User: Which surface of the class IV adenylate cyclase from a Desulfurococcaceae archaeon does this 89-residue minibinder cover?

Target: MGEALIAPREYEVKVRVEDLESVERKLLSSGWRLEDVVVEEDRYVDLTHCAGSPARQIALRVRLRKSLTKNTFTSELTFKGALIEEEVKAREEITTKLEDPEKVTEILLLSGFPIITVRKKRRIYSTTESKARVYLDEVEGLGNYVEIEVMNPESREEYMKTLNQVKEELGLGKEENIVKSYLELKMEGRGT

Starting binder: GDEEIKKYIKELIKEFKKEIKNANEKEKKVLKELIELIKKEGKGKSQSEISFMLRAFLMDAVGADSELSWSSLSDIVRNVIIKVRRRNR

Computed backbone of the complex, before any changes:
């Protein structure tokens, strides 16, 4: 009981939009506040061939992140593990900071790994009245997305209720929920 | 030591100047500013610290100007760093 390894869980969806400014105006008029503006370059290595089963997708991510509001620059290496539970999108994530992300990238390239890069500009919104965070993303080569993440929901029901409330508030209630990562979306565009 | 990093800095500047030849006007401006950053701040830093500084500068630039090609500039910076490091092995 006391030694259970609980993997971090992501409770999020994406919605493709044409106009981020329209969504931003709705956020601001509804009392959401801009928390940060970040620029992120994610360099992915797909390690699924090492997982023992194609259904158990695993990856490495080298992330470069610049906060434009806080003027900070960080980089990290993350292992993104296979889905642990199908009904709740949960996977093990292990992260460490990097002193030299370019050297780590070179190591991966020389080791024979192809790298897929996702680049985005992200505006981050939050409010004290919701567990949700809303991300307004301009993703290079993929277009504009609104990502809605629900922080620490107590249940799937609370997650879905919160998600639907935020979607309605933003005028996105009829839009399709996208559960794929930006990596998955980019790989589909490469000729799946 | 100091002589190794001075040589590394000289080679970085040389390679970035080569990239300027094929860059568009906005990219040329960023690359020239990056060269000036190396000249002003590179002394006393390790190769890793210089790489980190250049990447931070690049990400500021692409964040501030949506007309810059992020992928093009990112590739240029990475490829120059790798090329120069391989020479200094």
């Amino acid at each position: 009981m006391g030694e259970a390894l609980i993997a971090p869980r992501e409770y999020e969806v994406k919605v493709r939009v044409e106009d981020l400014e329209s969504v931003e105006r709705k956020l601001l008029s509804s009392g959401w506040r801009l928390e940060d503006v970040v620029v992120e370059e994610d360099r992915y290595v797909d390690l699924t061939h090492c997982a023992g089963s194609p259904a158990r997708q695993i990856a490495l991510r080298v992330r470069l992140r610049k906060s434009l509001t806080k003027n900070t620059f960080t980089s990290e290496l993350t292992f993104k593990g296979a889905l642990i539970e199908e009904e709740v999108k949960a996977r093990e994530e292990i992260t460490t900071k990097l002193e030299d992300p370019e050297k780590v990238t070179e190591i991966l390239l020389l080791s024979g790994f192809p790298i897929i890069t996702v680049r985005k500009k992200r505006r981050i919104y939050s409010t004290t009245e919701s567990k949700a965070r809303v991300y307004l993303d301009e993703v290079e080569g993929l277009g504009n997305y609104v990502e809605i993440e629900v922080m620490n929901p107590e249940s799937r029901e609370e997650y879905m209720k919160t998600l639907n409330q935020v979607k309605e508030e933003l005028g996105l209630g009829k839009e399709e929920n996208i559960v794929k990562s930006y990596l998955e979306l980019k790989m589909e565009g490469r000729g799946t | 030591g100091d002589e190794e990093i001075k040589k590394y800095i000289k080679e970085l500047i040389k390679e970035f100047k080569k990239e300027i030849k094929n860059a568009n006007e906005k990219e040329k401006k960023v690359l020239k500013e990056l060269i000036e950053l190396i000249k002003k701040e590179g002394k006393g830093k390790s190769q890793s610290e210089i790489s980190f500084m250049l990447r931070a500068f690049l990400m500021d630039a692409v964040g501030a100007d949506s007309e810059l090609s992020w992928s093009s500039l990112s590739d240029i910076v990475r490829n120059v760093i790798i090329k120069v490091r391989r020479r200094n092995r």

Expert: It covers several strands and a neighboring helix. The target's Val39, Leu64 and Phe73 form a hydrophobic patch among charged residues such as Glu41, Lys66, Asp100, Glu102, Glu106 and Arg119. The binder meets them with helices 3 and 4. All structures and outcomes here are computed, so experiments might show something different.

User: The first trial is Ala56Lys+Arg85Glu. Binder Ala56 rests on target Phe73, and binder Arg85 forms a salt bridge with target Asp100, near Lys103. True or false: these changes weaken binding.

Expert: True, predicted binding is far weaker, and the starting design remains the parent, the best design so far. No reliable bound arrangement emerges. Lysine may crowd target Phe73, or glutamate may repel target Asp100, but their effects cannot be separated.

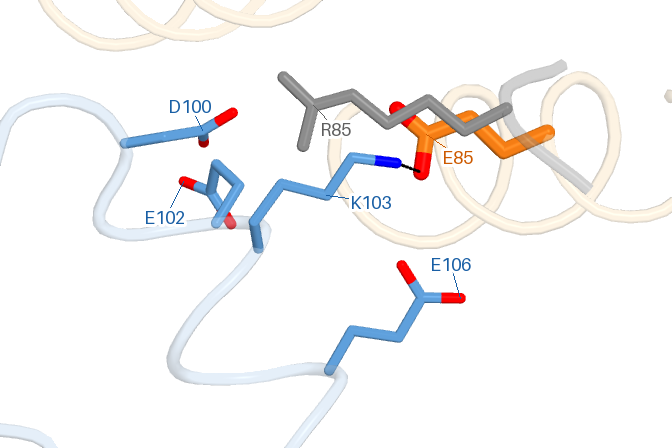
Arg85Glu is shown with the old side chain gray, the new one orange, and target Asp100, Glu102, Lys103 and Glu106 blue. Here and below, any dashes link polar atoms that lie close in one sampled model; the discussion ignores those that don't recur across predictions.

User: Ala56Gly+Ser72Arg replaces that same alanine and a helix 4 serine with no lasting target contact. Is it worth synthesizing for tighter binding?

Expert: Likely yes: predicted binding improves, and this becomes the parent. Gly56 only grazes target Lys66 and Phe73, Arg72 finds no steady partner, and binder Asp60 loses its salt bridge to target Lys66. These contacts do not explain the gain.

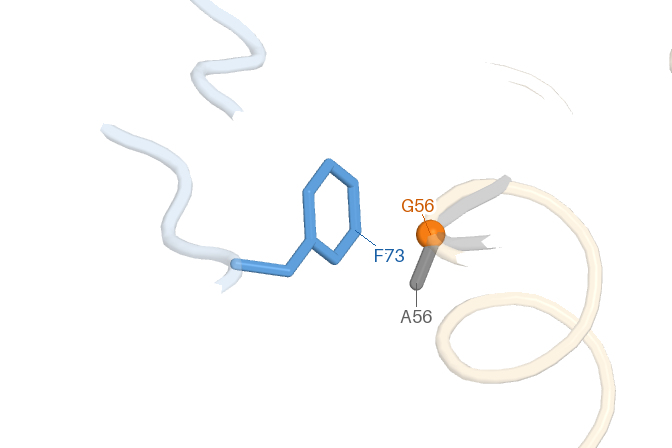
Ala56Gly is shown beside target Phe73.

User: Binder Met59, in helix 3, lies against target Val39, Glu40, Leu64, Lys66 and Phe73. How does Met59Phe compare with the parent in affinity?

Expert: It is predicted to fall far short, and is dropped. The binder cannot be placed with confidence. Flexible methionine probably fits among these target side chains in a way that a rigid ring cannot.

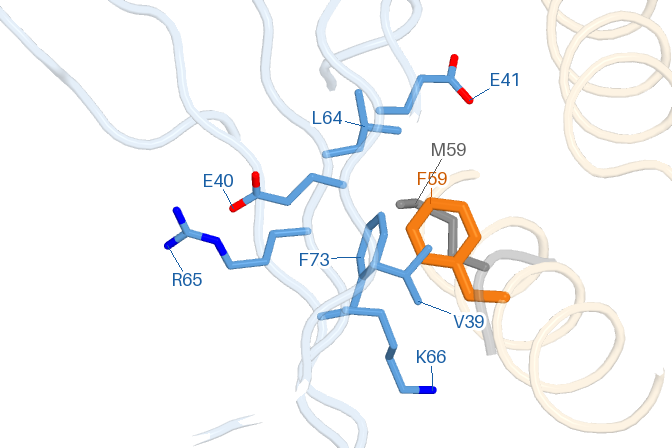
Met59Phe is shown among target Val39, Glu40, Leu64, Lys66 and Phe73.

User: Binder Phe52, also in helix 3, touches target Phe73, Thr74 and Pro101. Does Phe52Asn reduce affinity?

Expert: No, it raises predicted affinity and is carried forward. Asn52 still touches target Phe73 and adds a hydrogen bond to the backbone of target Glu99. Target Lys66 gains a backbone hydrogen bond with binder Gly56 and recovers its salt bridge with binder Asp60. A smaller, polar residue may let the helix settle better.

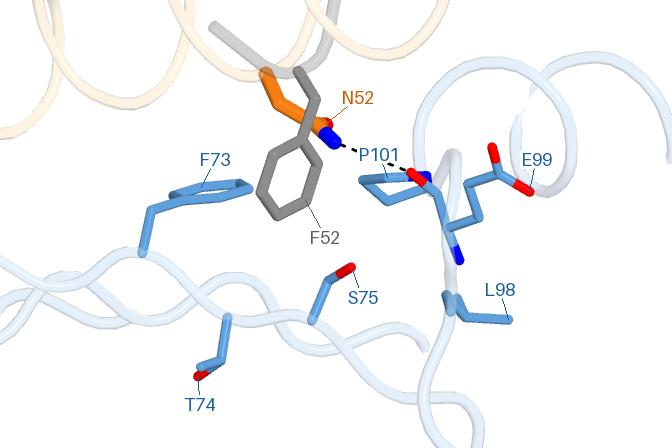
Phe52Asn is shown with target Phe73, Thr74, Glu99 and Pro101.

User: Binder Ser71, in helix 4, has a backbone hydrogen bond with target Glu140. Is Ser71Asp worse at binding than the parent?

Expert: No, the predictions are comparable, so the parent stays. Asp71 forms a salt bridge with target Arg119 but sits near the negative target Glu140, so attraction and repulsion may cancel.

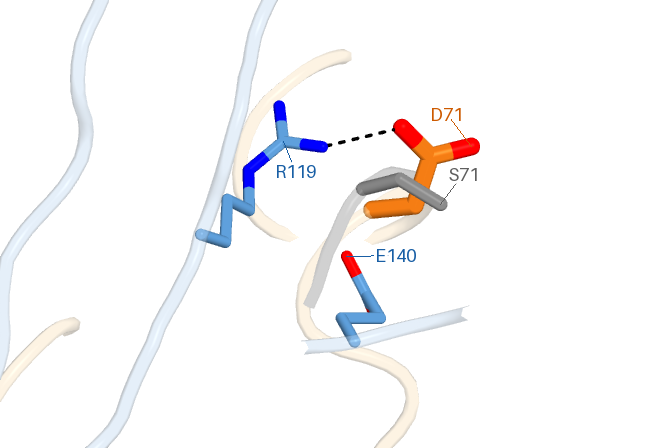
Ser71Asp is shown with target Arg119 and Glu140.

User: Binder Arg55 touches target Leu64 and Phe73 and pairs with Glu102, near the target's positive Arg43. Binder Met59 covers the hydrophobic patch. True or false: Arg55Leu+Met59Pro weakens binding.

Expert: True, modelled binding is much weaker, and neither change is kept. Leu55 touches target Phe73 and Glu102, while Pro59 reaches only target Lys66. Proline probably uncovers the patch and distorts helix 3, though the salt bridge lost at position 55 may also matter.

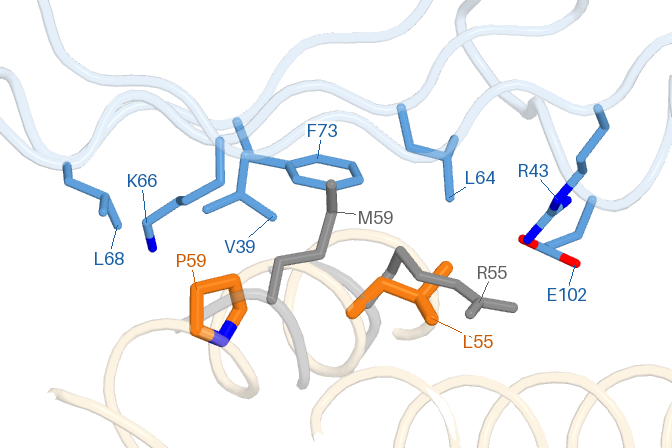
Arg55Leu+Met59Pro is shown with target Val39, Leu64, Lys66, Phe73 and Glu102.

User: Binder Ser48, in helix 3, sits against target Asp100 and hydrogen bonds to it. Is Ser48Asn worth making for tighter binding?

Expert: No, it is expected to bind worse, so serine stays. Asn48 still touches target Asp100, but its hydrogen bond goes to the backbone of target Glu99. Binder Asn52 already bonds there, so the two asparagines may compete.

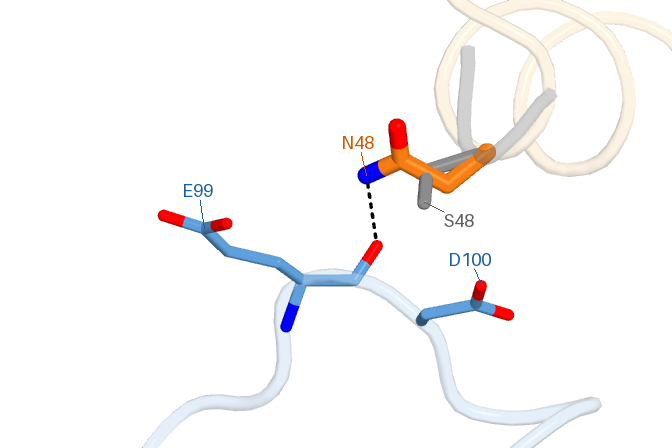
Ser48Asn is shown beside target Glu99 and Asp100.

User: Met59Trp+Ser74Gln replaces the methionine on the hydrophobic patch and a helix 4 serine that hydrogen bonds to target Glu41. How does its affinity compare with the parent's?

Expert: It falls far below in the predictions and is discarded. No convincing complex forms. Tryptophan may be too bulky, as phenylalanine seems to be there, but the longer glutamine could contribute.

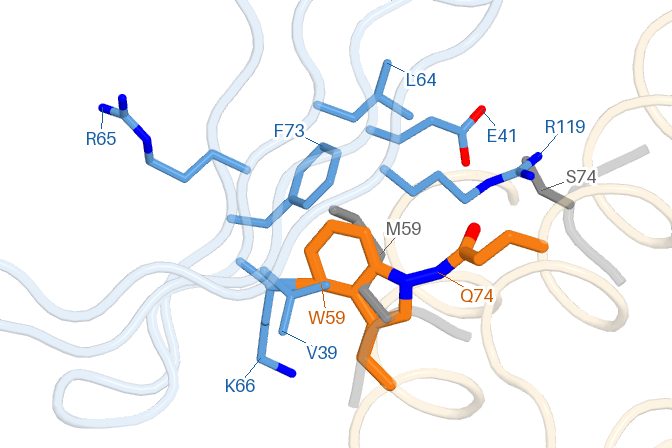
Met59Trp+Ser74Gln is shown with target Val39, Glu41, Leu64, Phe73 and Arg119.

User: Binder Gly56 has a backbone hydrogen bond with target Lys66, and binder Ser74 still bonds to target Glu41. Does Gly56Tyr+Ser74Tyr reduce affinity?

Expert: Yes, predicted affinity drops sharply, and the parent stands. The binder's placement is too uncertain to assign contacts. Large rings replacing small residues may hold the helices off the target, though either change could be responsible.

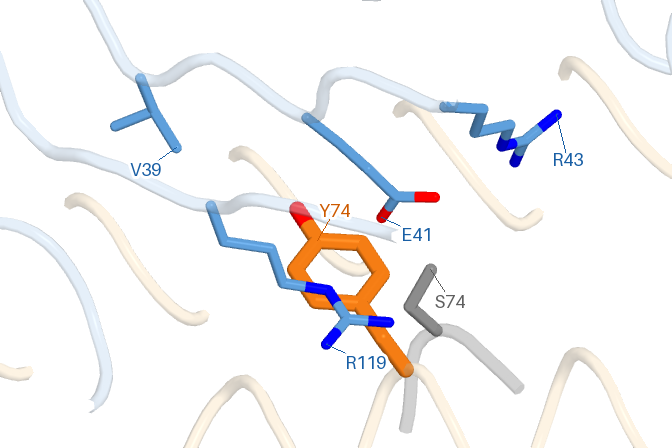
Ser74Tyr is shown with target Val39, Glu41, Arg43 and Arg119.

User: Binder Trp70, in helix 4, lies against target Val39, Glu40, Glu41, Arg119 and Lys120, and hydrogen bonds to Glu41. Is Trp70Phe a worse binder than the parent?

Expert: No, it is predicted to be better and becomes the parent. Phe70 keeps contact with target Val39, Glu40 and Arg119, and binder Ser71 now also touches that arginine. The smaller ring may fit well enough to outweigh the lost hydrogen bond.

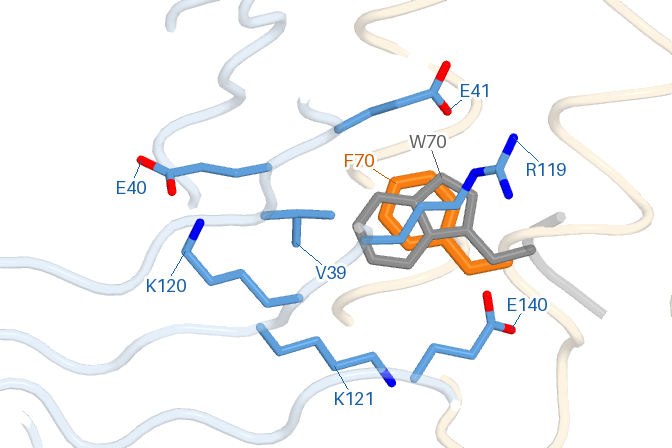
Trp70Phe is shown with target Val39, Glu40, Glu41, Arg119 and Lys120.

User: Binder Arg55 and Arg78 both lie near target Arg43, and Arg55 also pairs with target Glu102. True or false: Arg55Thr+Arg78Phe weakens binding.

Expert: False, computed binding strengthens, and both changes are kept. Thr55 gives up the salt bridge but still touches target Leu64 and Phe73. Phe78 lies against Glu102, Thr105 and Leu109 on the target's helix. Less charge repulsion and new hydrophobic contact are both plausible reasons, but neither change is tested alone.

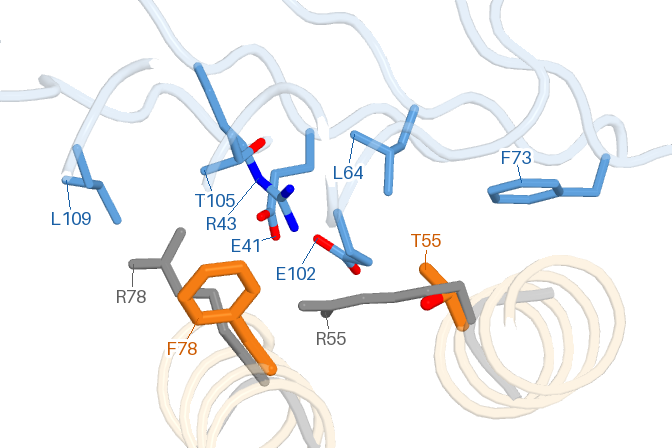
Arg55Thr+Arg78Phe is shown with target Arg43, Leu64, Phe73, Glu102, Thr105 and Leu109.

User: In this parent, binder Phe70 touches target Val39, Glu40, Glu41 and Arg119, and binder Arg86 forms a salt bridge with target Glu106. Is Phe70Gly+Arg86Leu worth synthesizing for higher affinity?

Expert: No, it is predicted to bind worse and is set aside. Gly70 has no stable target contact, while Leu86 touches target Glu106 and Leu110. That packing probably cannot repay the combined loss of the ring and the salt bridge.

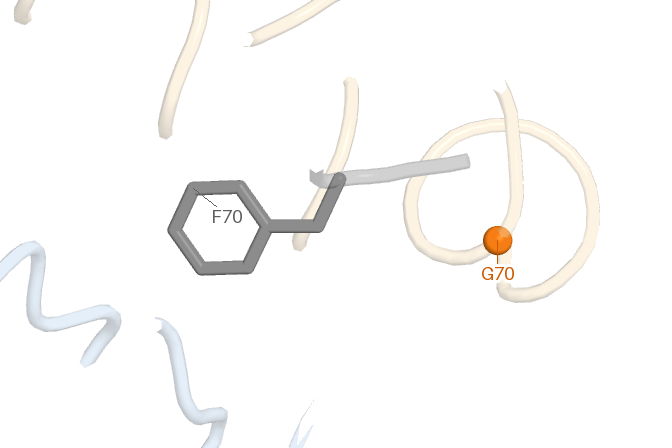
Phe70Gly is shown with the old binder laid onto the new pose and no target residue close enough to draw.

User: Binder Val62, in helix 3, makes a backbone hydrogen bond with target Lys121. How does Val62Glu compare with the parent?

Expert: Its predicted affinity is far lower, so valine stays. Glu62 loses that bond and only brushes target Val39 and Arg119, while binder Phe70 comes off target Val39 and Glu40. The added charge may unsettle this end of the interface.

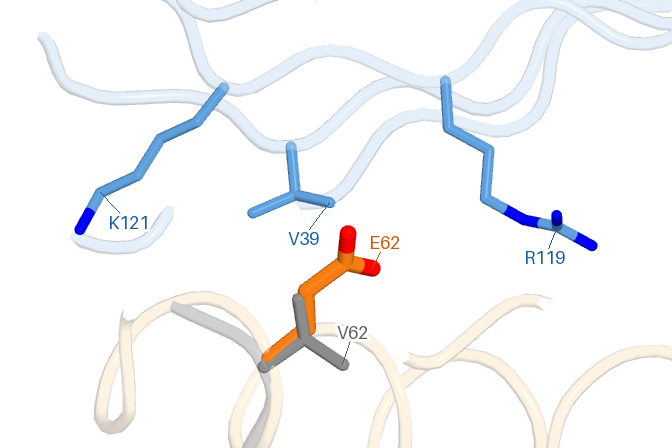
Val62Glu is shown with target Val39, Arg119 and Lys121.

User: Binder Ser69, in a loop, grazes target Glu140. Binder Ser71 hydrogen bonds to that glutamate and touches target Arg119. Does Ser69Tyr+Ser71Pro reduce affinity?

Expert: Yes, modelled affinity falls, and the parent is retained. Tyr69 makes hardly any contact, Pro71 touches target Glu140 without hydrogen bonding, and binder Phe70 loses its own backbone bond to that residue. Proline has no amide hydrogen to donate, which may explain the decline, though tyrosine could share the blame.

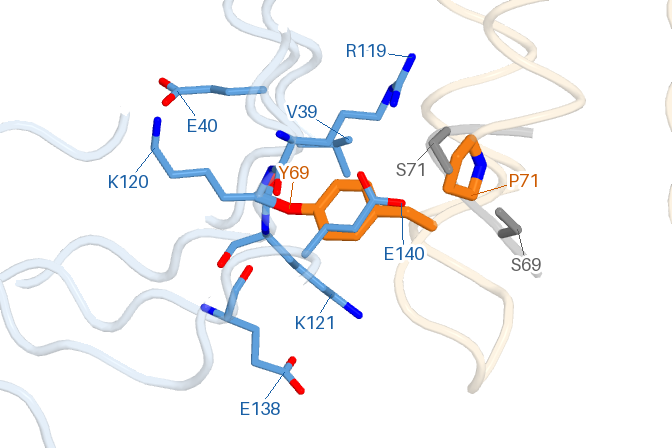
Ser69Tyr+Ser71Pro is shown with target Glu40, Arg119, Lys121 and Glu140.

User: Binder Thr55 rests on target Leu64 and Phe73. Is Thr55Gln worse at binding than the parent?

Expert: No, they are predicted to bind about equally, and threonine stays. Gln55 keeps both contacts and adds a hydrogen bond to target Glu102. That bond may only offset the cost of ordering a longer side chain.

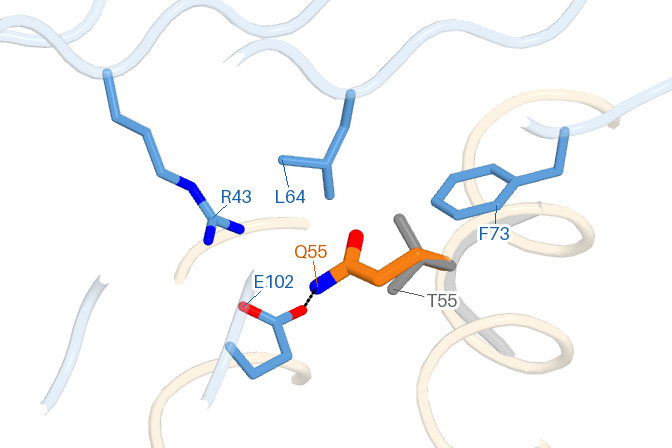
Thr55Gln is shown with target Arg43, Leu64, Phe73 and Glu102.

User: Which design is best overall?

Expert: The one carrying Phe52Asn+Arg55Thr+Ala56Gly+Trp70Phe+Ser72Arg+Arg78Phe. It is predicted to bind far better than the start, with a confidently modelled interface.

Final binder: GDEEIKKYIKELIKEFKKEIKNANEKEKKVLKELIELIKKEGKGKSQSEISNMLTGFLMDAVGADSELSFSRLSDIVFNVIIKVRRRNR

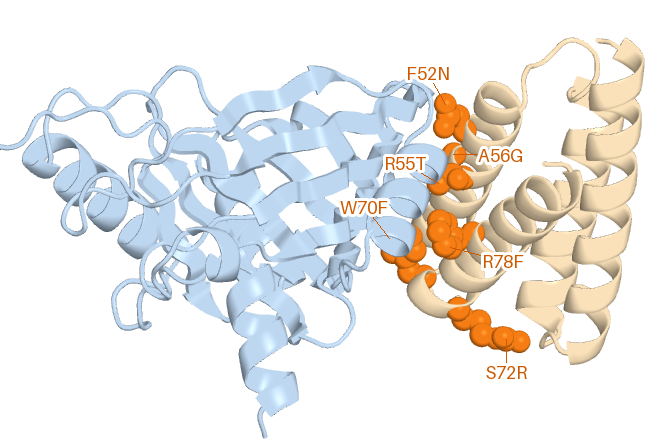
The final complex is shown with the target pale blue, the binder pale orange, and side chains that differ from the start as orange spheres.

User: What does this target want from a binder?

Expert: On binder helix 3, the predictions favor flexible Met59 over the target's Val39, Leu64 and Phe73, with compact polar residues at 48 and 52: serine beside target Asp100 and asparagine bonding to the target's Glu99 backbone. On helix 4, they favor phenylalanine over tryptophan at 70, against target Val39 and Arg119. They also support Gly56, a neutral residue at 55 and Phe78 against the target's helix, though that support comes from paired changes.

Polar contacts surround this packing. Binder Ser71 and Ser74 hydrogen bond to target Glu140 and Glu41, while binder Asp60, Asp75, Arg85 and Arg86 pair with target Lys66, Arg119, Asp100 and Glu106, respectively.

The predictions disfavor an aromatic ring at binder position 59, glutamate at 62 and asparagine at 48. Less certainly, since the changes come in pairs, they argue against bulky residues at 56 and 74, proline at 59 or 71, glycine at 70 and a reversed charge at 85.